The target is the AbiEi antitoxin C-terminal domain-containing protein from Brevibacterium.

Target sequence: MDDVLRIGEPLTYTELMDLALDGLVFRLTDSCWVPVGTRVDAELRARALGRPAARGLVLSHHSAHWVWWGVGTGPTTREYTTRSRRRARRADDPWITYERWVQGGDLARVAGIEVTAPARTLYDLVLLAWEDSGDEEQAAARLRRPAAQVPAAERAEFLDYLDDQYRRPHVRALRRVAAQVFGPDGAGGA

Starting minibinder: GKEEMKEKLREMAREAVARRPNATALEIAMQVAAEVASSGEFAEISAALTESEFRQTLLRFLLR

Modelled complex:
Amino acid sequence: MDDVLRIGEPLTYTELMDLALDGLVFRLTDSCWVPVGTRVDAELRARALGRPAARGLVLSHHSAHWVWWGVGTGPTTREYTTRSRRRARRADDPWITYERWVQGGDLARVAGIEVTAPARTLYDLVLLAWEDSGDEEQAAARLRRPAAQVPAAERAEFLDYLDDQYRRPHVRALRRVAAQVFGPDGAGGA
Amino acid sequence: GKEEMKEKLREMAREAVARRPNATALEIAMQVAAEVASSGEFAEISAALTESEFRQTLLRFLLR
Repeated sequence: MDDVLRIGEPLTYTELMDLALDGLVFRLTDSCWVPVGTRVDAELRARALGRPAARGLVLSHHSAHWVWWGVGTGPTTREYTTRSRRRARRADDPWITYERWVQGGDLARVAGIEVTAPARTLYDLVLLAWEDSGDEEQAAARLRRPAAQVPAAERAEFLDYLDDQYRRPHVRALRRVAAQVFGPDGAGGA
Repeated sequence: GKEEMKEKLREMAREAVARRPNATALEIAMQVAAEVASSGEFAEISAALTESEFRQTLLRFLLR
């Protein structure tokens, strides 16, 4: 039995907290709880984040990372990728959007919700870390925790994916950072 | 009293689970609430318990 119990549907926050204090549910995100003993997998994490409020939004970056590899509670702010420049400019939204070109192979569907596929999710995070710092050491430092959560097989798939990317901005630097963090000596070593 | 009414709710939940074994705990709880709200034969339950007491009694039973 796979319950996702959300604030106001119909239980109040106080009722959910009372159930949690009695050890019957645990908090999965800021707005939802699940019964103790529920298997937490990518399907459940995507359902917990739910469908986007607007069309054309794909769960991405740190939100997609949590869907695929998350431990513990979900992100407080959802992150999406969109092709729409207008959607990317909406400062009032309670979520973050990134305007990015995505191909069909970059997308997956988890519990009926569009999410960037595992390799594209890691690509987006490496690019974001590079854009935020412009320095390979700082980018690598930002990625160590997210990378540690990714199993070896999916790290290898990402490195293969990245090797197939060319004519992308900064791709040589992205490959160096990714190799350092996601390679056999990086995330698995500590 | 309230404990007698809570036990009646638990029995209704037990029966609802038997009818719909694949339903979630929340689905069963909402179904029992609707049955209580729609039938005069359960009026004493409605009179004795708040909506929160309803939900908590049902979910604590169903999630155990």

All structures and binding outcomes here are computational predictions, and none has been measured.

## Mutant 1: L26R/L63K

Q: What happens when binder Leu26 in helix 2 becomes arginine and Leu63 in helix 4 becomes lysine?

A: The predicted loss is large. Originally, Leu26 touches target Leu5 and makes a backbone hydrogen bond to target Asp3, while Leu63 rests against target Leu24 and Pro35. The mutant cannot be placed reliably on the target. Charges probably suit these nonpolar patches poorly, though either change could be responsible.

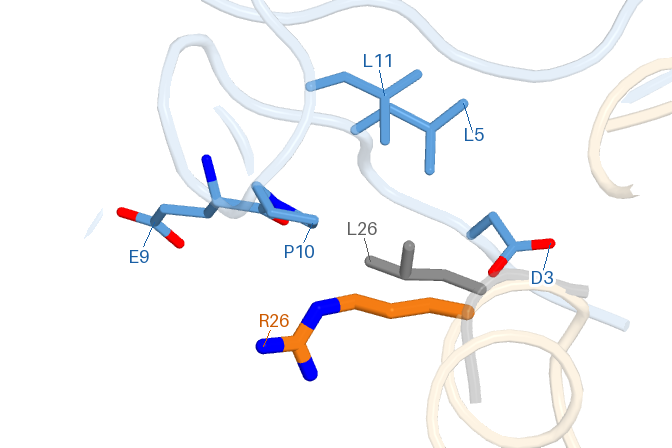
L26R laid onto the earlier pose, with the old side chain gray, the new one orange and target residues, including Asp3 and Leu5, blue. Only one of the repeated predictions is pictured each time, with dashes for its possible hydrogen bonds; some don't hold up in repeat predictions, and the text doesn't count them.

## Mutant 2: L63I

Q: How does isoleucine compare with leucine at binder position 63?

A: It comes out behind in the prediction. Ile63 still meets target Leu24 and Pro35, but binder Met30 loses target Pro10, and binder Leu59 loses target Leu19. Branching closer to the backbone may shift how the binder sits.

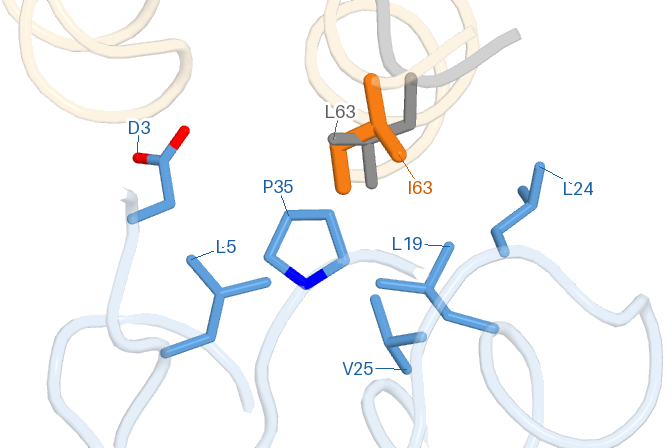
L63I beside target Leu19, Leu24, Val25 and Pro35.

## Mutant 3: E44G

Q: What does replacing binder Glu44 in helix 3 with glycine do?

A: The change is predicted to be tolerated, with no clear gain, and is not kept. Neither residue makes a lasting contact with the target, which probably explains the indifference.

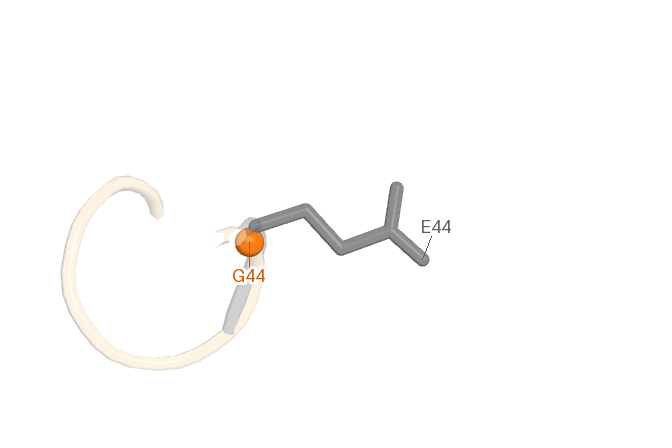
E44G, with no target residue near enough to be drawn.

## Mutant 4: L59I

Q: What if binder Leu59 in helix 4 becomes isoleucine?

A: This is a predicted gain, and L59I becomes the best design so far. Both side chains lie against the hydrophobic target residues Leu11 and Leu19, and binder Arg60 gives up its packing against target Asp22. These contacts do not explain the improvement.

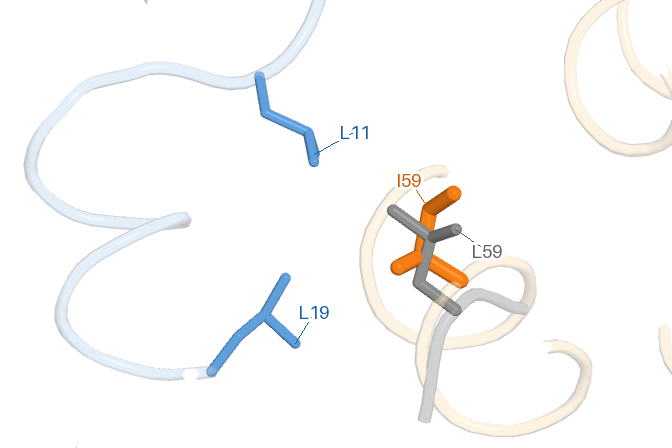
L59I with target Leu11 and Leu19.

## Mutant 5: I59E

Q: How does glutamate fare in place of the binder's new Ile59?

A: It is expected to hurt badly. Ile59 sits against target Leu11 and Leu19, whereas glutamate yields no dependable model of the complex. Burying a carboxylate beside leucines would strip away its water without offering a polar partner, a likely reason for the loss.

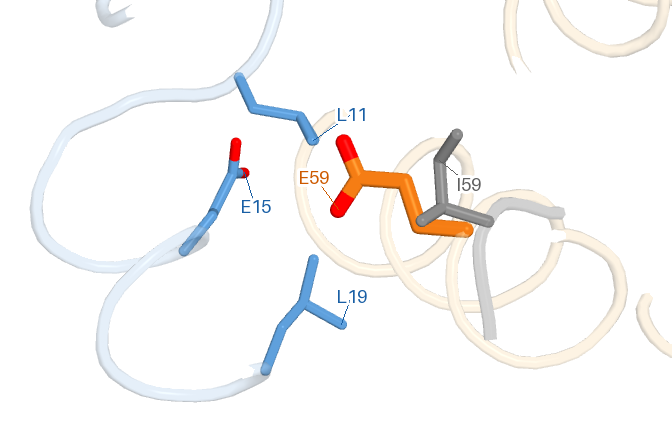
I59E laid onto the earlier pose, near target Leu11, Glu15 and Leu19.

## Mutant 6: R55K/L63E

Q: What follows when binder Arg55 becomes lysine and Leu63 becomes glutamate, both in helix 4?

A: The pair falls far behind in the prediction. In the best design so far, Arg55 forms a salt bridge with target Glu15 and lies along target Pro10 and Leu11, while Leu63 touches target Pro35. The mutant's placement is uncertain. Lysine keeps the charge but lacks arginine's flat guanidinium group, and glutamate brings charge to a nonpolar spot; their effects cannot be separated here.

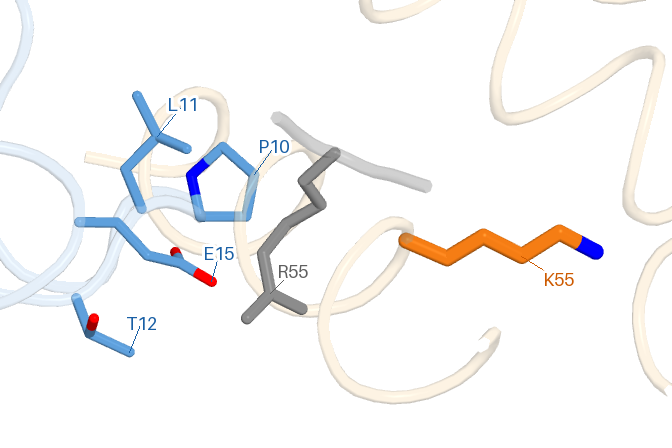
R55K laid onto the earlier pose, near target Pro10, Leu11 and Glu15.

## Mutant 7: L63F

Q: What does phenylalanine do at binder position 63?

A: It is predicted to be very damaging. Leucine contacts target Pro35, but with phenylalanine no convincing bound arrangement emerges. Hydrophobicity alone seems insufficient, and the rigid ring may be too bulky for this site.

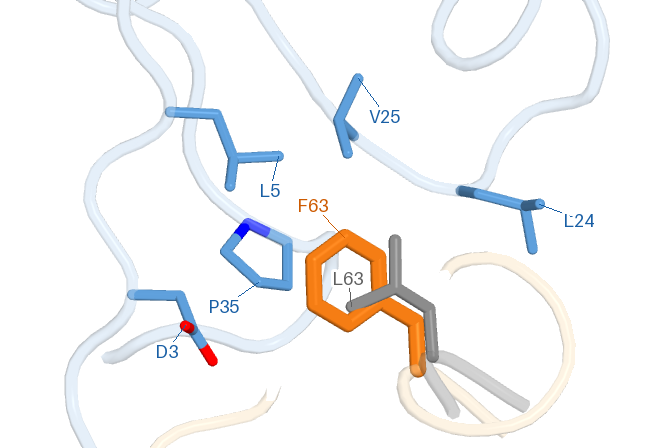
L63F near target Leu24, Val25 and Pro35.

## Mutant 8: R64Y

Q: What if Arg64, in the loop at the binder's C terminus, becomes tyrosine?

A: The result is a large predicted loss. Arg64 leans on target Leu24, while the tyrosine mutant has no well-defined position on the target. Losing a positive charge near an acidic stretch of the target may matter, but the old contact does not explain so large an effect.

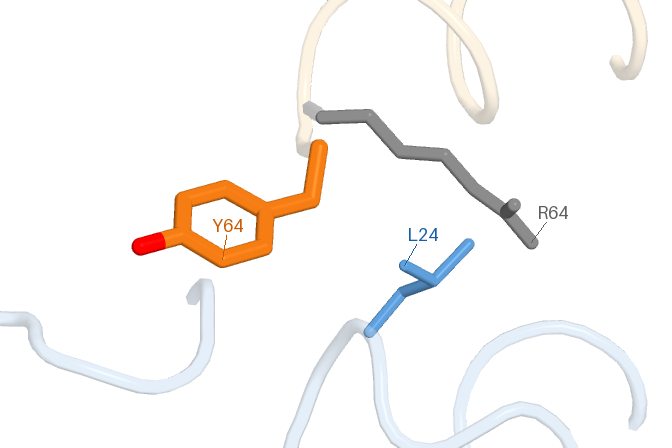
R64Y beside target Leu24.

## Mutant 9: A25N/I59W

Q: How does the binder fare with asparagine for Ala25 in helix 2 and tryptophan for Ile59?

A: It comes out ahead in the prediction, and both changes are carried forward. Asn25 keeps alanine's backbone hydrogen bond to target Asp3 and adds hydrogen bonding and packing there, while binder Thr24 lets go of that aspartate. Where Ile59 meets target Leu11 and Leu19, Trp59 spans target Leu5, Pro10 and Leu11. Binder Leu63 also picks up target Leu19, Leu24 and Val25. An amide suits a carboxylate and a broad ring suits a nonpolar surface, so either change could supply the gain.

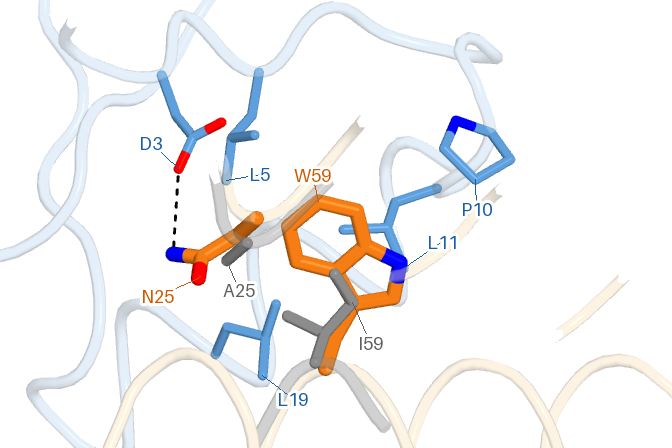
A25N/I59W with target Asp3, Leu5, Pro10, Leu11 and Leu19.

## Mutant 10: Q56M

Q: What is the effect of exchanging binder Gln56 in helix 4 for methionine?

A: The change is expected to help, and it joins the best design so far. Gln56 touches only target Glu15, whereas Met56 also reaches target Asp18 and Leu19. That leucine gains contact with binder Trp59 and loses it with binder Arg60. A flexible, nonpolar side chain plausibly covers this face of the target helix better than an amide does.

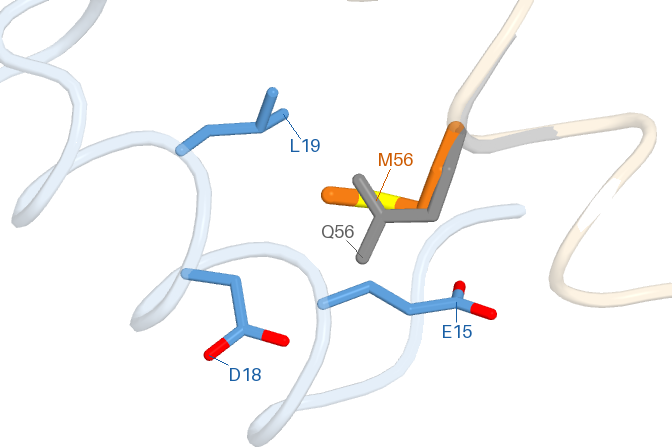
Q56M against target Glu15, Asp18 and Leu19.

## Mutant 11: L63I

Q: With Asn25, Met56 and Trp59 in the binder, how does isoleucine do at position 63?

A: It again gives a predicted loss. Leu63 now nestles among target Leu19, Leu24, Val25 and Pro35, of which Ile63 retains only Leu24 and Val25. Binder Trp59 trades target Leu19 for Pro10, and binder Asn25 loses its packing with target Asp3. Since leucine and isoleucine are isomers, shape is the likely cause.

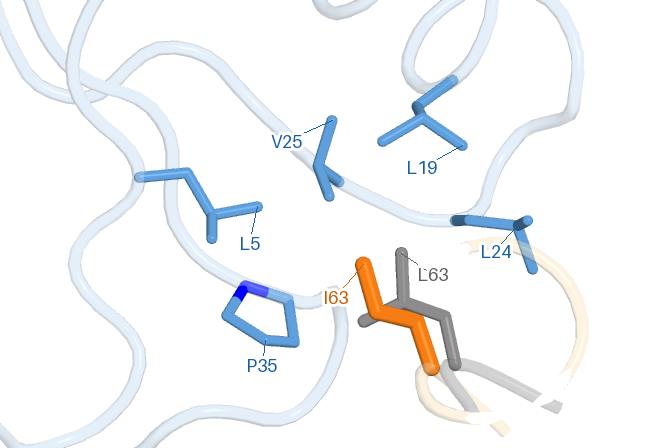
L63I among target Leu19, Leu24, Val25 and Pro35.

## Mutant 12: L63V

Q: What about the smaller valine in place of binder Leu63?

A: Valine is expected to hurt. It keeps target Leu24, Val25 and Pro35 but misses Leu19. Binder Trp59 again swaps target Leu19 for Pro10, and binder Leu26 loses its backbone hydrogen bond to target Asp3. Like isoleucine, valine branches at the beta carbon, which appears to fit here less well.

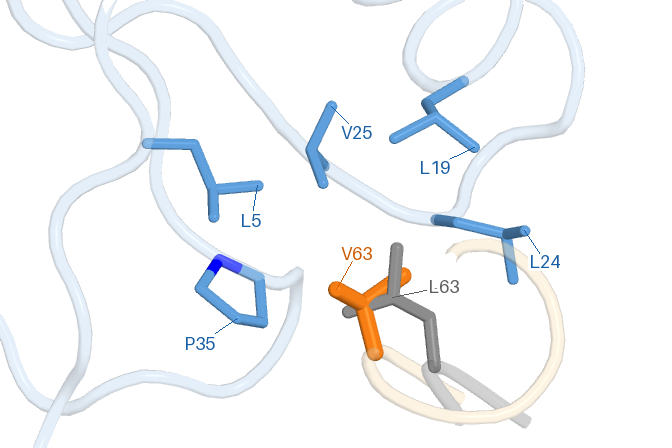
L63V with target Leu19, Leu24, Val25 and Pro35.

## Mutant 13: W59A

Q: What happens when binder Trp59 becomes alanine?

A: The mutant comes out behind in the prediction. Tryptophan covers target Leu5, Leu11 and Leu19, while alanine's methyl group touches only Leu19. Target Asp3 also loses its packing with binder Asn25 and its backbone hydrogen bond with binder Leu26. The ring probably both buries nonpolar surface and steadies the neighboring contacts.

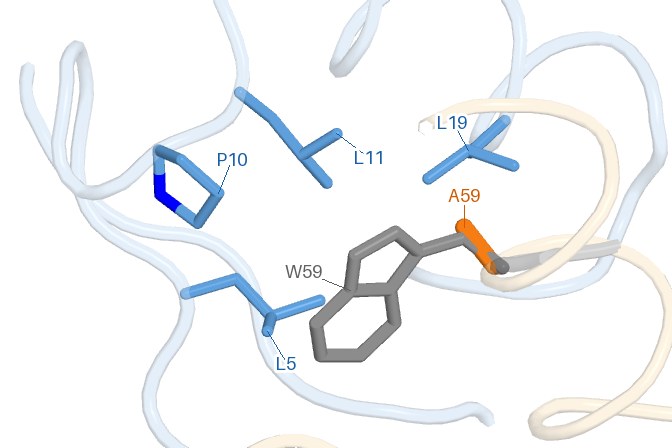
W59A near target Leu5, Pro10, Leu11 and Leu19.

## Mutant 14: L63G

Q: How does the design respond to glycine at binder position 63?

A: The prediction shows a large loss. Without the leucine that contacts target Leu19, Leu24, Val25 and Pro35, the complex cannot be modelled with confidence. Glycine has no side chain to fill that space, and its flexibility may also fray the end of helix 4.

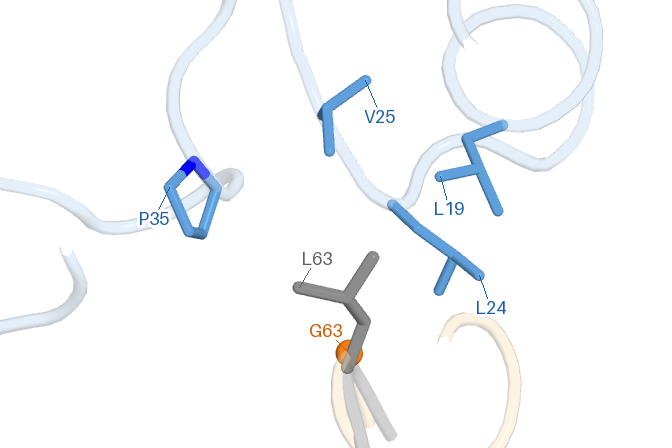
L63G beside target Leu19, Leu24, Val25 and Pro35.

## Mutant 15: R55V

Q: What if binder Arg55 becomes valine?

A: This is predicted to be highly damaging. Val55 still touches target Leu11, but the salt bridge to target Glu15 and the contact with Pro10 disappear. Binder Trp59 also parts from target Leu19. A short nonpolar side chain apparently cannot replace arginine's reach and charge.

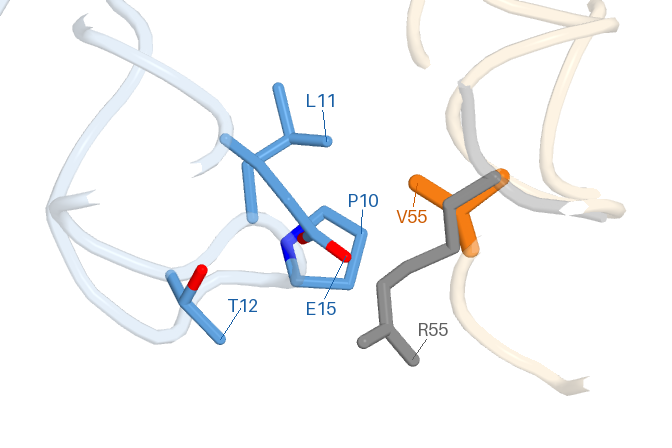
R55V with target Pro10, Leu11, Thr12 and Glu15.

## Mutant 16: R55E

Q: What does reversing the charge at binder position 55, from arginine to glutamate, do?

A: It is expected to hurt greatly. Glu55 keeps target Pro10 but loses Leu11 and the salt bridge to target Glu15, which it probably repels. Valine and glutamate each preserve part of the packing and both lack the bridge, suggesting that the charge pairing matters.

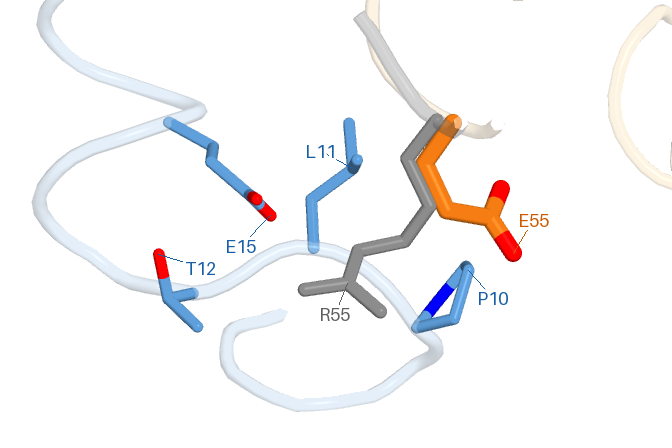
R55E near target Pro10, Leu11, Thr12 and Glu15.

## Mutant 17: N25K

Q: How does lysine compare with asparagine at binder position 25?

A: The two come out about level in the prediction, so Asn25 stays. Lys25 retains the backbone hydrogen bond and packing with target Asp3 but lacks asparagine's side-chain hydrogen bond. Binder Trp59 loses target Leu19, and binder Arg60 loses target Leu24. The side-chain bond seems dispensable, hinting that tryptophan drives the A25N/I59W gain, although no mutant isolates that step.

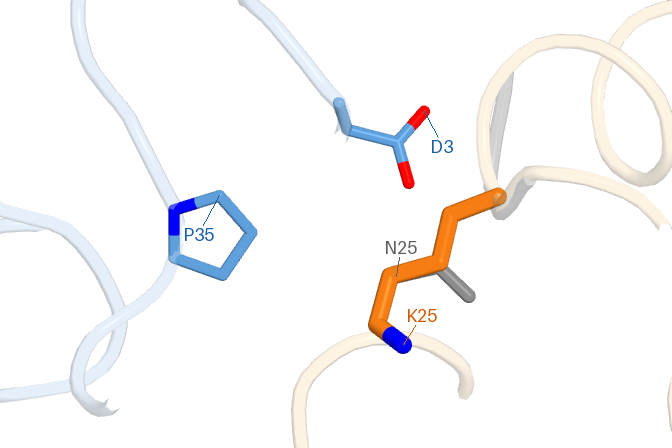
N25K with target Asp3 and Pro35.

## The overall best design

The best design carries A25N/Q56M/L59W and comes out far ahead of the starting minibinder, with a confidently predicted interface.

Final sequence: GKEEMKEKLREMAREAVARRPNATNLEIAMQVAAEVASSGEFAEISAALTESEFRMTLWRFLLR

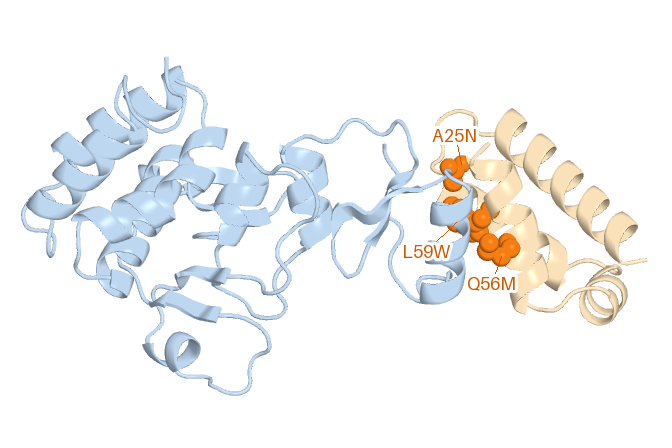
The whole final complex, with the target pale blue, the binder pale orange and side chains that differ from the start as orange spheres.

## What this target wants from a binder

The predictions favor a nonpolar face on binder helix 4 set against the target's leucine-rich surface. That means a flexible methionine at 56, a sizeable hydrophobic residue at 59, with tryptophan in the best design, and leucine specifically at 63. All three meet target Leu19.

Polar contacts frame this face. Binder Arg55 pairs with target Glu15, and binder Arg64, beside target Leu24, is strongly preferred to tyrosine. Binder Ser52 hydrogen-bonds to target Glu15 and binder Arg60 bridges to target Asp22, though neither is varied here. In helix 2, binder positions 25 and 26 hold target Asp3 through backbone hydrogen bonds; position 25 accepts asparagine or lysine, while Leu26 covers target Leu5.

The predictions disfavor valine or glutamate at binder position 55, glutamate or alanine at 59, and isoleucine, valine, phenylalanine or glycine at 63. Charges at 26 and 63 and lysine at 55 also look risky, although that evidence comes only from paired changes.